Biochemist: The target is PuuR, a DNA-binding transcriptional repressor from Eubacteriales, and the binder is a 124-residue nanobody, numbered sequentially along its chain.

Target sequence, possibly a single domain: MIGKTLRDLRRKKGLSLRRLARETDLSHGFICDIEHGRCKPSIATLIVLANYFEVKPEFFLNTTVVNSDHKPELTGTDGQ

Starting nanobody: QVQLQESGGGLEQAGDSLRLSCAASGLTSSAYRMGWFRQAPGKEREFVAYINWGLGTTYYTNSVKGRFTISRDNAKNTVYLQMNSLKPEDTAVYYCARQNVRYAPTSEEFYDYWGQGTQVTVSS

Here is the predicted structure of the unmutated complex.
């Protein structure tokens, strides 16, 4: 589930919802809604989050955690 | 307004060490990555390493992994590249660059501020 994966990544890095929101330019409430499964993020939003956490976008679509040494996926976007 | 200035380049012998510095000014947040890129004579500029300023995470291209270390000094707004076990293949102009963390971290096209470069020459 995308929401559980996002929450797990955020908590693993010790990030508050407020800090993640500020640093990704996403709203605090929107991130909270994603984590609780109340909404589905767009592809553009997933790319912003993937770039931020330095993972491939596919990481949010797959529940299996890949090797932490995995090279960050190259995907450029303005996000949303 | 963001300005980056590299220093510390020079001539070294293979096997020696060298530390590059990149002094940054005009930074107003921690939501960015600082990267080192290099351009050898006759080659395209290539990614070397980045540090995520806010998260502290680092990443290295394979050819420098285990030999180079990127680090930061928050108080001085300075990024360092410690280059150990230098090889002649490391000879290049080294550039410091900055990007927003929303973008792909190893692609030079998404780095929006660049330093002037500092020459590193490694003789065999």
């Amino acid at each position: 589930m995308i929401g559980k994966t996002l929450r797990d990544l955020r908590r693993k890095k010790g990030l508050s919802l407020r800090r993640l929101a500020r640093e990704t330019d996403l709203s605090h409430g929107f991130i909270c809604d994603i984590e609780h499964g109340r909404c589905k993020p767009s592809i553009a939003t997933l790319i912003v989050l993937a770039n931020y956490f330095e993972v491939k976008p596919e990481f949010f679509l797959n529940t299996t955690v890949v090797n932490s040494d995995h090279k960050p996926e190259l995907t450029g976007t303005d996000g949303q | 307004q963001v300005q980056l200035q590299e220093s510390g380049g020079g001539l070294e012998q293979a096997g020696d060490s060298l530390r590059l510095s990149c002094a940054a000014s005009g930074l107003t947040s921690s939501a960015y990555r600082m990267g080192w890129f290099r351009q050898a004579p006759g080659k395209e500029r290539e990614f070397v390493a980045y540090i995520n300023w806010g998260l502290g995470t680092t990443y290295y291209t394979n050819s420098v992994k285990g030999r180079f270390t990127i680090s930061r000094d928050n108080a001085k707004n300075t990024v360092y590249l410690q280059m150990n076990s230098l090889k002649p293949e490391d000879t290049a102009v080294y550039y410091c660059a900055r990007q927003n963390v929303r973008y792909a971290p190893t692609s030079e096209e998404f780095y929006d501020y660049w330093g002037q470069g500092t020459q590193v020459t490694v003789s065999s």

Where is the site?

Structural biologist: It spans the target's helical residues Lys13, Arg19, Glu23, Thr24, Val48, Asn51 and Tyr52, plus Leu15, Asp25 and Glu54 in loops. All the structures and binding effects we discuss are computed, not measured.

Biochemist: What does Tyr50→Asn do in the binder's CDR2?

Structural biologist: Predicted affinity is lower. The tyrosine rests against the target's Glu54, and with asparagine no reliable pose emerges. The shorter side chain probably cannot replace the ring's packing, so the starting design remains the baseline.

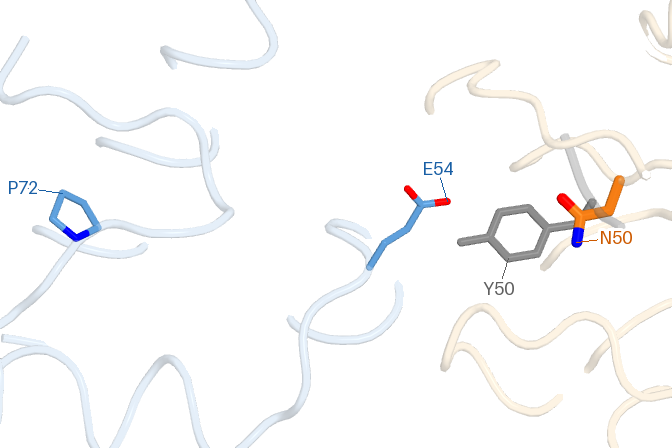
Tyr50→Asn near target Glu54 and Pro72, with the old side chain gray, the new one orange and target residues blue. Here and below, any dashes link polar atoms that lie close in one sampled model; the text follows the consensus of the predictions, so the two can differ.

Biochemist: And Tyr59→Asn + Ala104→Pro, in CDR2 and CDR3?

Structural biologist: This design is expected to be a stronger binder and becomes the baseline. Position 59 gives up its contact with target Pro72, while Pro104 packs against target Asn51 and Thr77, where alanine only grazed the surface. The binder's Val101 and Arg102 also gain hydrogen bonds to the backbones of target Tyr52 and Thr24, respectively. Proline may steady CDR3, but neither mutation can be credited alone.

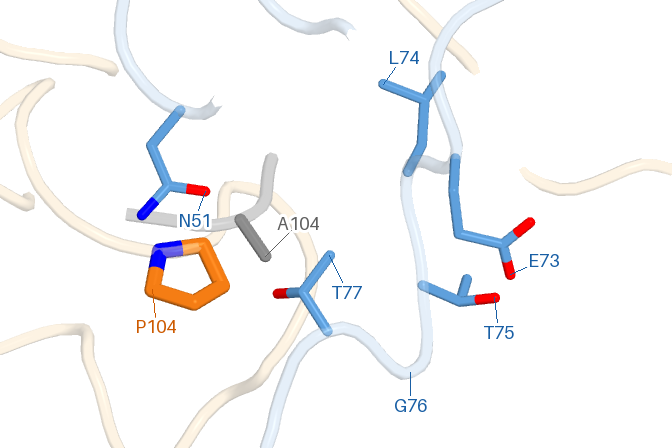
Ala104→Pro beside target Asn51 and the stretch from Glu73 to Thr77.

Biochemist: How about Tyr103→Gly in CDR3?

Structural biologist: Predicted affinity is far lower. The tyrosine only brushes target Asn51, yet the glycine variant has no dependable pose. Lost contact hardly explains that; perhaps glycine makes the loop too flexible.

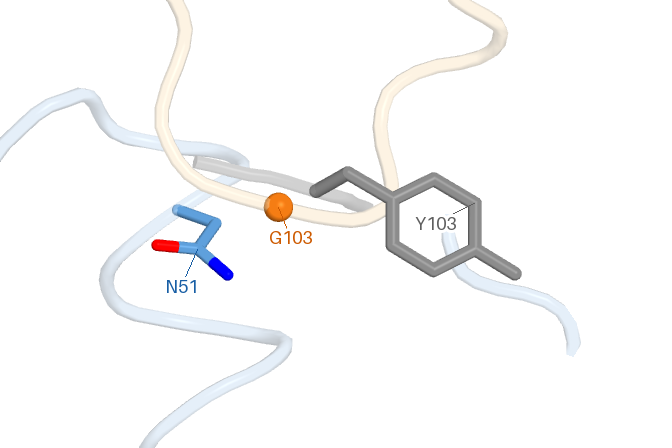
Tyr103→Gly near target Asn51, overlaid on the baseline pose.

Biochemist: What happens with Arg33→Pro in CDR1?

Structural biologist: We expect a much weaker binder. Arginine packs against target Glu54, forms a salt bridge with it and hydrogen-bonds to the backbone of target Asn51. Proline offers neither the charge nor the hydrogen bond, and its placement on the target is uncertain.

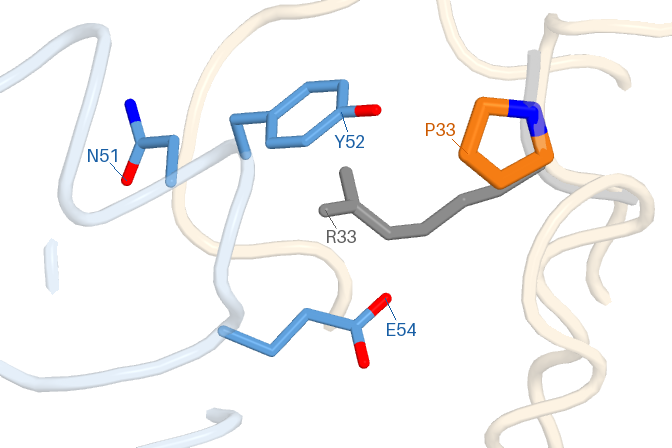
Arg33→Pro with target Asn51, Tyr52 and Glu54, overlaid on the baseline pose.

Biochemist: What about Arg102→Gly + Pro104→Ser in CDR3?

Structural biologist: The pair has much lower predicted affinity. Arg102 lies along the target's Thr24, Asp25 and Val48 and hydrogen-bonds to Thr24 and Asn51, while Pro104 packs against Asn51 and Thr77. The variant has no trustworthy pose. Lost packing and a looser loop could both contribute, and the two mutations cannot be separated.

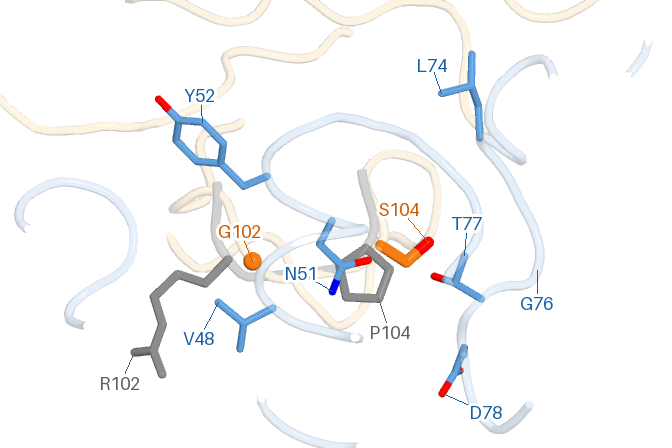
Arg102→Gly + Pro104→Ser near target Val48, Asn51, Tyr52 and Thr77, overlaid on the baseline pose.

Biochemist: How does the binder's Gly54→Leu fare in CDR2?

Structural biologist: Its predicted affinity is far lower. The glycine backbone hydrogen-bonds to target Arg19, whereas the leucine variant cannot be placed with confidence. A bulky, nonpolar side chain may fit poorly beside the target's charged Arg19 and Glu23.

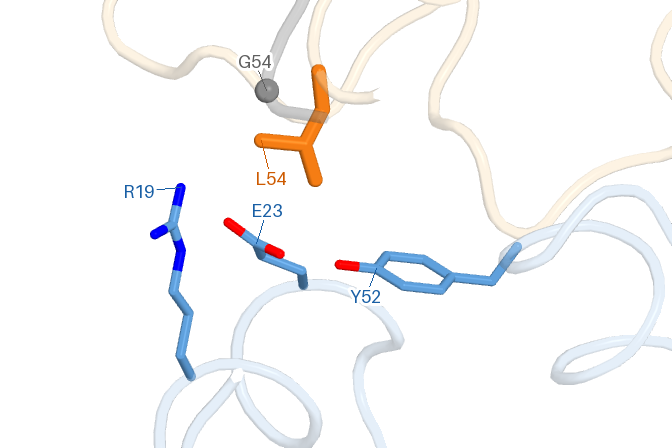
Binder Gly54→Leu near target Arg19, Glu23 and Tyr52.

Biochemist: And Arg33→Ala + Leu55→Val, in CDR1 and CDR2?

Structural biologist: That is expected to be a far weaker binder. Alanine cannot reproduce arginine's bonds to target Glu54 and Asn51, and valine has less reach than the leucine that nestles against target Leu15 and Tyr52. The pose is unreliable, and valine's share of the loss is unknown.

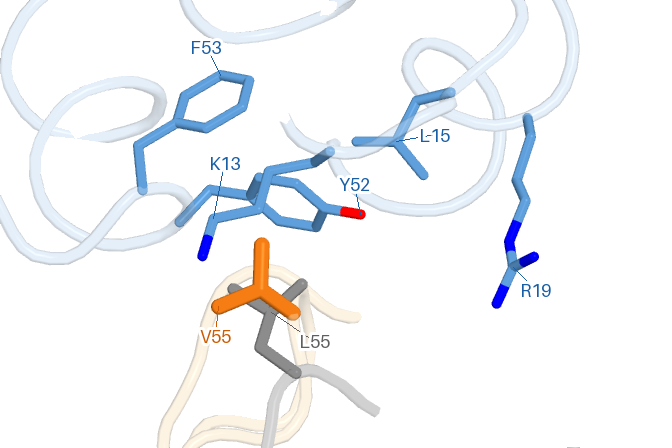
Leu55→Val among target Lys13, Leu15, Arg19, Tyr52 and Phe53.

Biochemist: What does Pro105→Tyr do in CDR3?

Structural biologist: Predicted affinity is much lower. Proline makes only glancing contact with target Asn51, but with tyrosine no convincing pose appears. Proline's value may lie in shaping the loop.

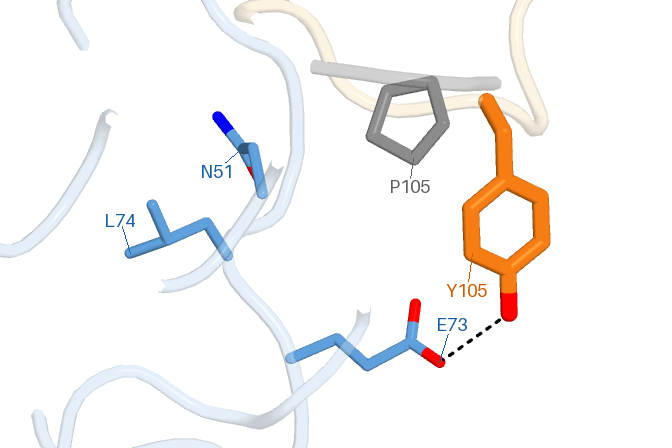
Pro105→Tyr near target Asn51, Glu73 and Leu74.

Biochemist: How about Val101→Leu + Pro105→Val, both in CDR3?

Structural biologist: The expectation is a much weaker binder. Val101 packs against target Tyr52, and their backbones share a hydrogen bond; Pro105 just skims target Asn51. With the pose in doubt, either a crowding leucine or the loss of proline's rigidity could be responsible.

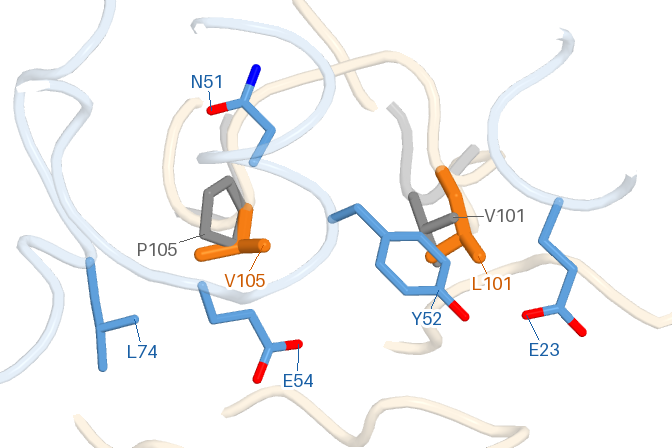
Val101→Leu + Pro105→Val near target Glu23, Asn51, Tyr52 and Glu54, overlaid on the baseline pose.

Biochemist: And Arg33→Ser in CDR1?

Structural biologist: Here predicted affinity is far lower, with no reliable pose. Serine can hydrogen-bond, but it is short and neutral. Together with the proline and alanine designs, this suggests that engaging target Glu54 and the Asn51 backbone takes arginine's reach and charge.

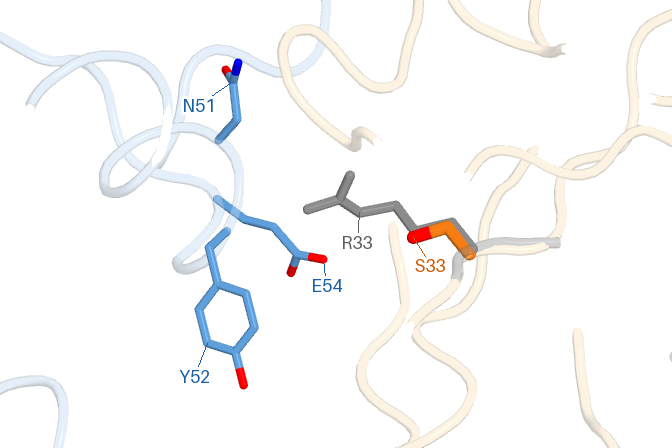
Arg33→Ser with target Asn51, Tyr52 and Glu54, overlaid on the baseline pose.

Biochemist: What comes of Tyr103→Gln in CDR3?

Structural biologist: Predicted affinity is higher, and the mutation joins the baseline. Glutamine grazes target Asn51 just as tyrosine does, and the binder's Arg102 actually loses its hydrogen bond to target Thr24, so the contacts do not explain the gain. Given the glycine result, the loop may need a side chain here, though not an aromatic one.

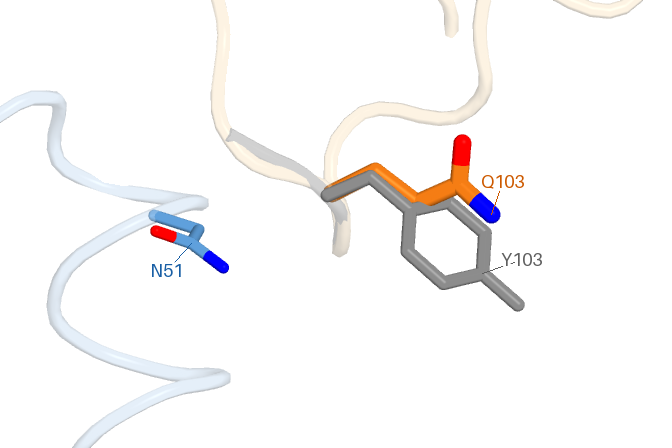
Tyr103→Gln beside target Asn51.

Biochemist: What about the binder's Gly54→Ser in CDR2?

Structural biologist: It is expected to be a stronger binder, so serine is carried into the baseline. The backbone hydrogen bond to target Arg19 stays, and the side chain adds hydrogen bonds to target Arg19 and Glu23. A small hydroxyl can both donate and accept, which plausibly suits these opposite charges where leucine does not.

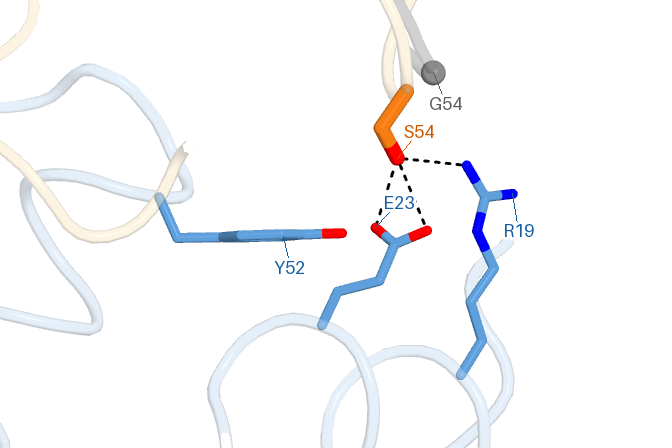
Binder Gly54→Ser near target Arg19, Glu23 and Tyr52.

Biochemist: And the binder's Ala31→Ser + Asn52→Pro, in CDR1 and CDR2?

Structural biologist: Together they give much lower predicted affinity. Ala31 rests on target Glu23, and Asn52 hydrogen-bonds to target Glu54. The variant's placement is uncertain. Proline cannot donate that bond and might distort CDR2, although the serine could also contribute.

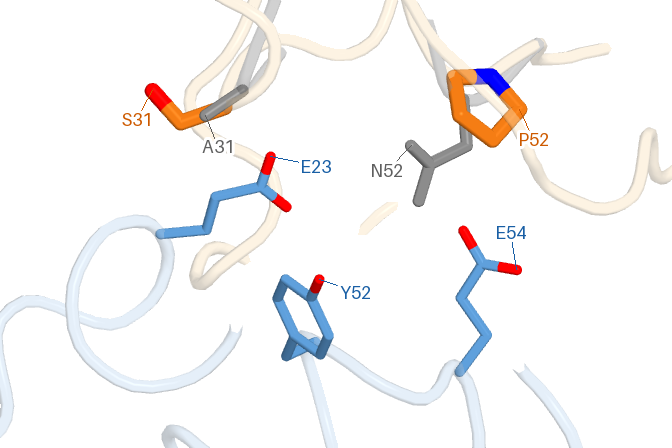
Binder Ala31→Ser + Asn52→Pro near target Glu23, Tyr52 and Glu54, overlaid on the baseline pose.

Biochemist: How does Val101→Tyr fare in CDR3?

Structural biologist: A far weaker binder is expected. Tyrosine touches more of the target, covering Thr24, Val48, Asn51 and Tyr52, but the backbone hydrogen bond to Tyr52 disappears. CDR2 picks up contacts with target Tyr52 and Lys13, yet binder Ser54 loses a hydrogen bond to target Arg19, and binder Thr57 loses one to target Glu54. Binder Arg102 also comes off target Thr24. The large ring seems to gain its packing by displacing better interactions.

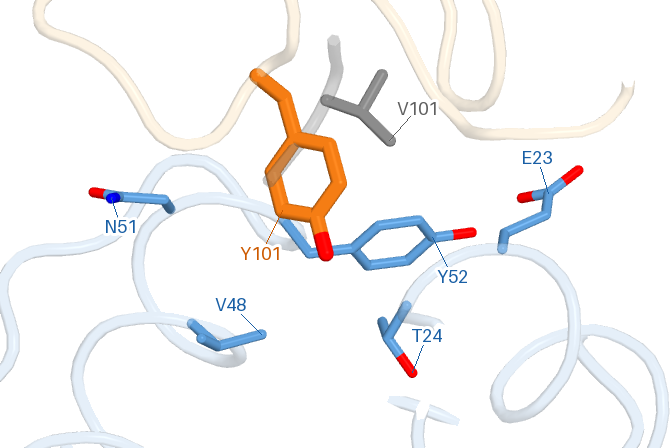
Val101→Tyr among target Glu23, Thr24, Val48, Asn51 and Tyr52.

Biochemist: What does Tyr50→Arg do in CDR2?

Structural biologist: Predicted affinity is much lower. In this baseline, tyrosine both packs against target Glu54 and hydrogen-bonds to it, while arginine holds no lasting contact despite its complementary charge. The binder's Thr57 loses its bond to that glutamate and Pro104 leaves target Asn51, although binder Leu55 and Pro105 gain packing. As with asparagine, the ring's shape appears hard to replace.

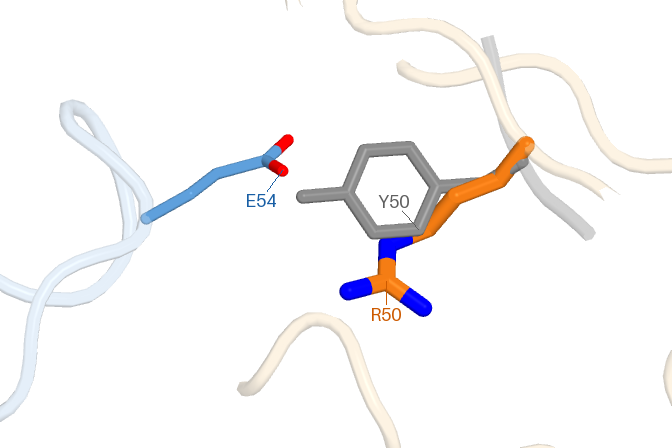
Tyr50→Arg beside target Glu54.

Biochemist: And the binder's Ser54→His in CDR2?

Structural biologist: This design is expected to be a much weaker binder. Serine's hydrogen bonds to target Arg19 and Glu23 give way to faint contact. Histidine is polar, but like leucine it is probably too large for the space.

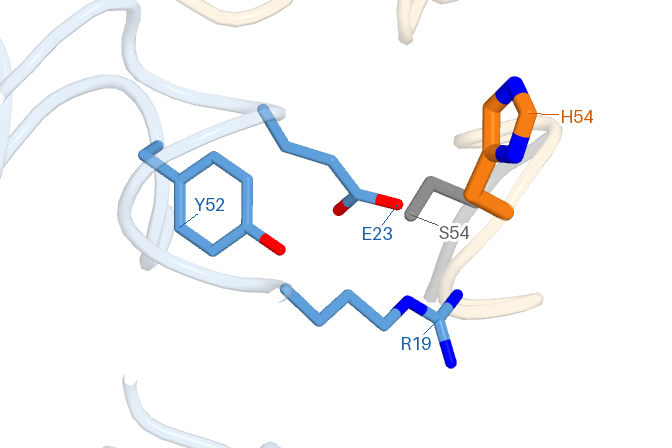
Binder Ser54→His near target Arg19, Glu23 and Tyr52.

Biochemist: How about Pro104→Met in CDR3?

Structural biologist: Predicted affinity is lower, so proline stays. It sits against target Asn51, which methionine scarcely touches. A compact, rigid ring may hold that contact better than a long, flexible chain.

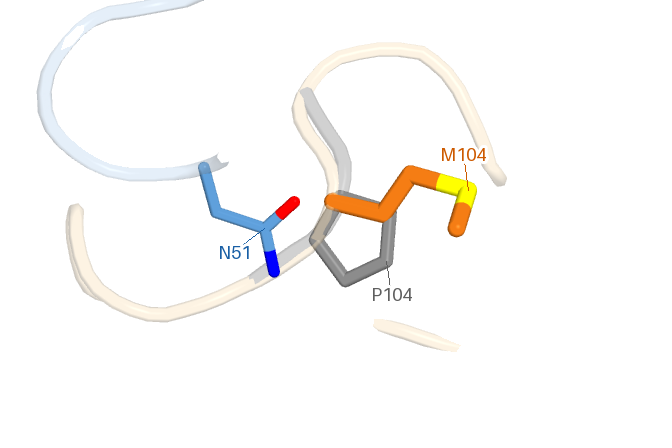
Pro104→Met beside target Asn51.

Biochemist: Which design comes out best overall?

Structural biologist: The one carrying Gly54→Ser + Tyr59→Asn + Tyr103→Gln + Ala104→Pro. Its predicted affinity is far higher than the starting nanobody's, and its interface is modelled with confidence.

Final sequence: QVQLQESGGGLEQAGDSLRLSCAASGLTSSAYRMGWFRQAPGKEREFVAYINWSLGTTNYTNSVKGRFTISRDNAKNTVYLQMNSLKPEDTAVYYCARQNVRQPPTSEEFYDYWGQGTQVTVSS

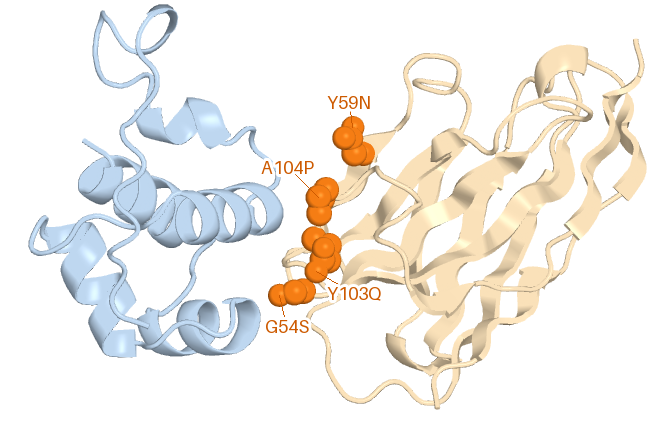
The whole final complex, with the target pale blue, the binder pale orange and side chains that differ from the start as orange spheres.

Biochemist: So what does this target want from a binder?

Structural biologist: The predictions favor surrounding target Glu54 with a salt bridge from binder Arg33 and hydrogen bonds from binder Tyr50, Asn52 and Thr57. The target's Arg19 and Glu23 suit a small hydroxyl at binder position 54. Target Tyr52 takes aliphatic packing from binder Leu55 and Val101, with the valine also pairing backbones. In the rest of CDR3, long Arg102 spans target Thr24, Asp25 and Val48, and compact Pro104 covers target Asn51. Glutamine is preferred at 103 and proline at 105, though neither makes much contact.

On the binder, the predictions argue against replacing Arg33 or Tyr50, adding bulk at 54 or 101, putting glycine at 103, or trading the CDR3 prolines for larger side chains. Extra packing or an opposite charge is not favored when it costs the hydrogen bonds already in place.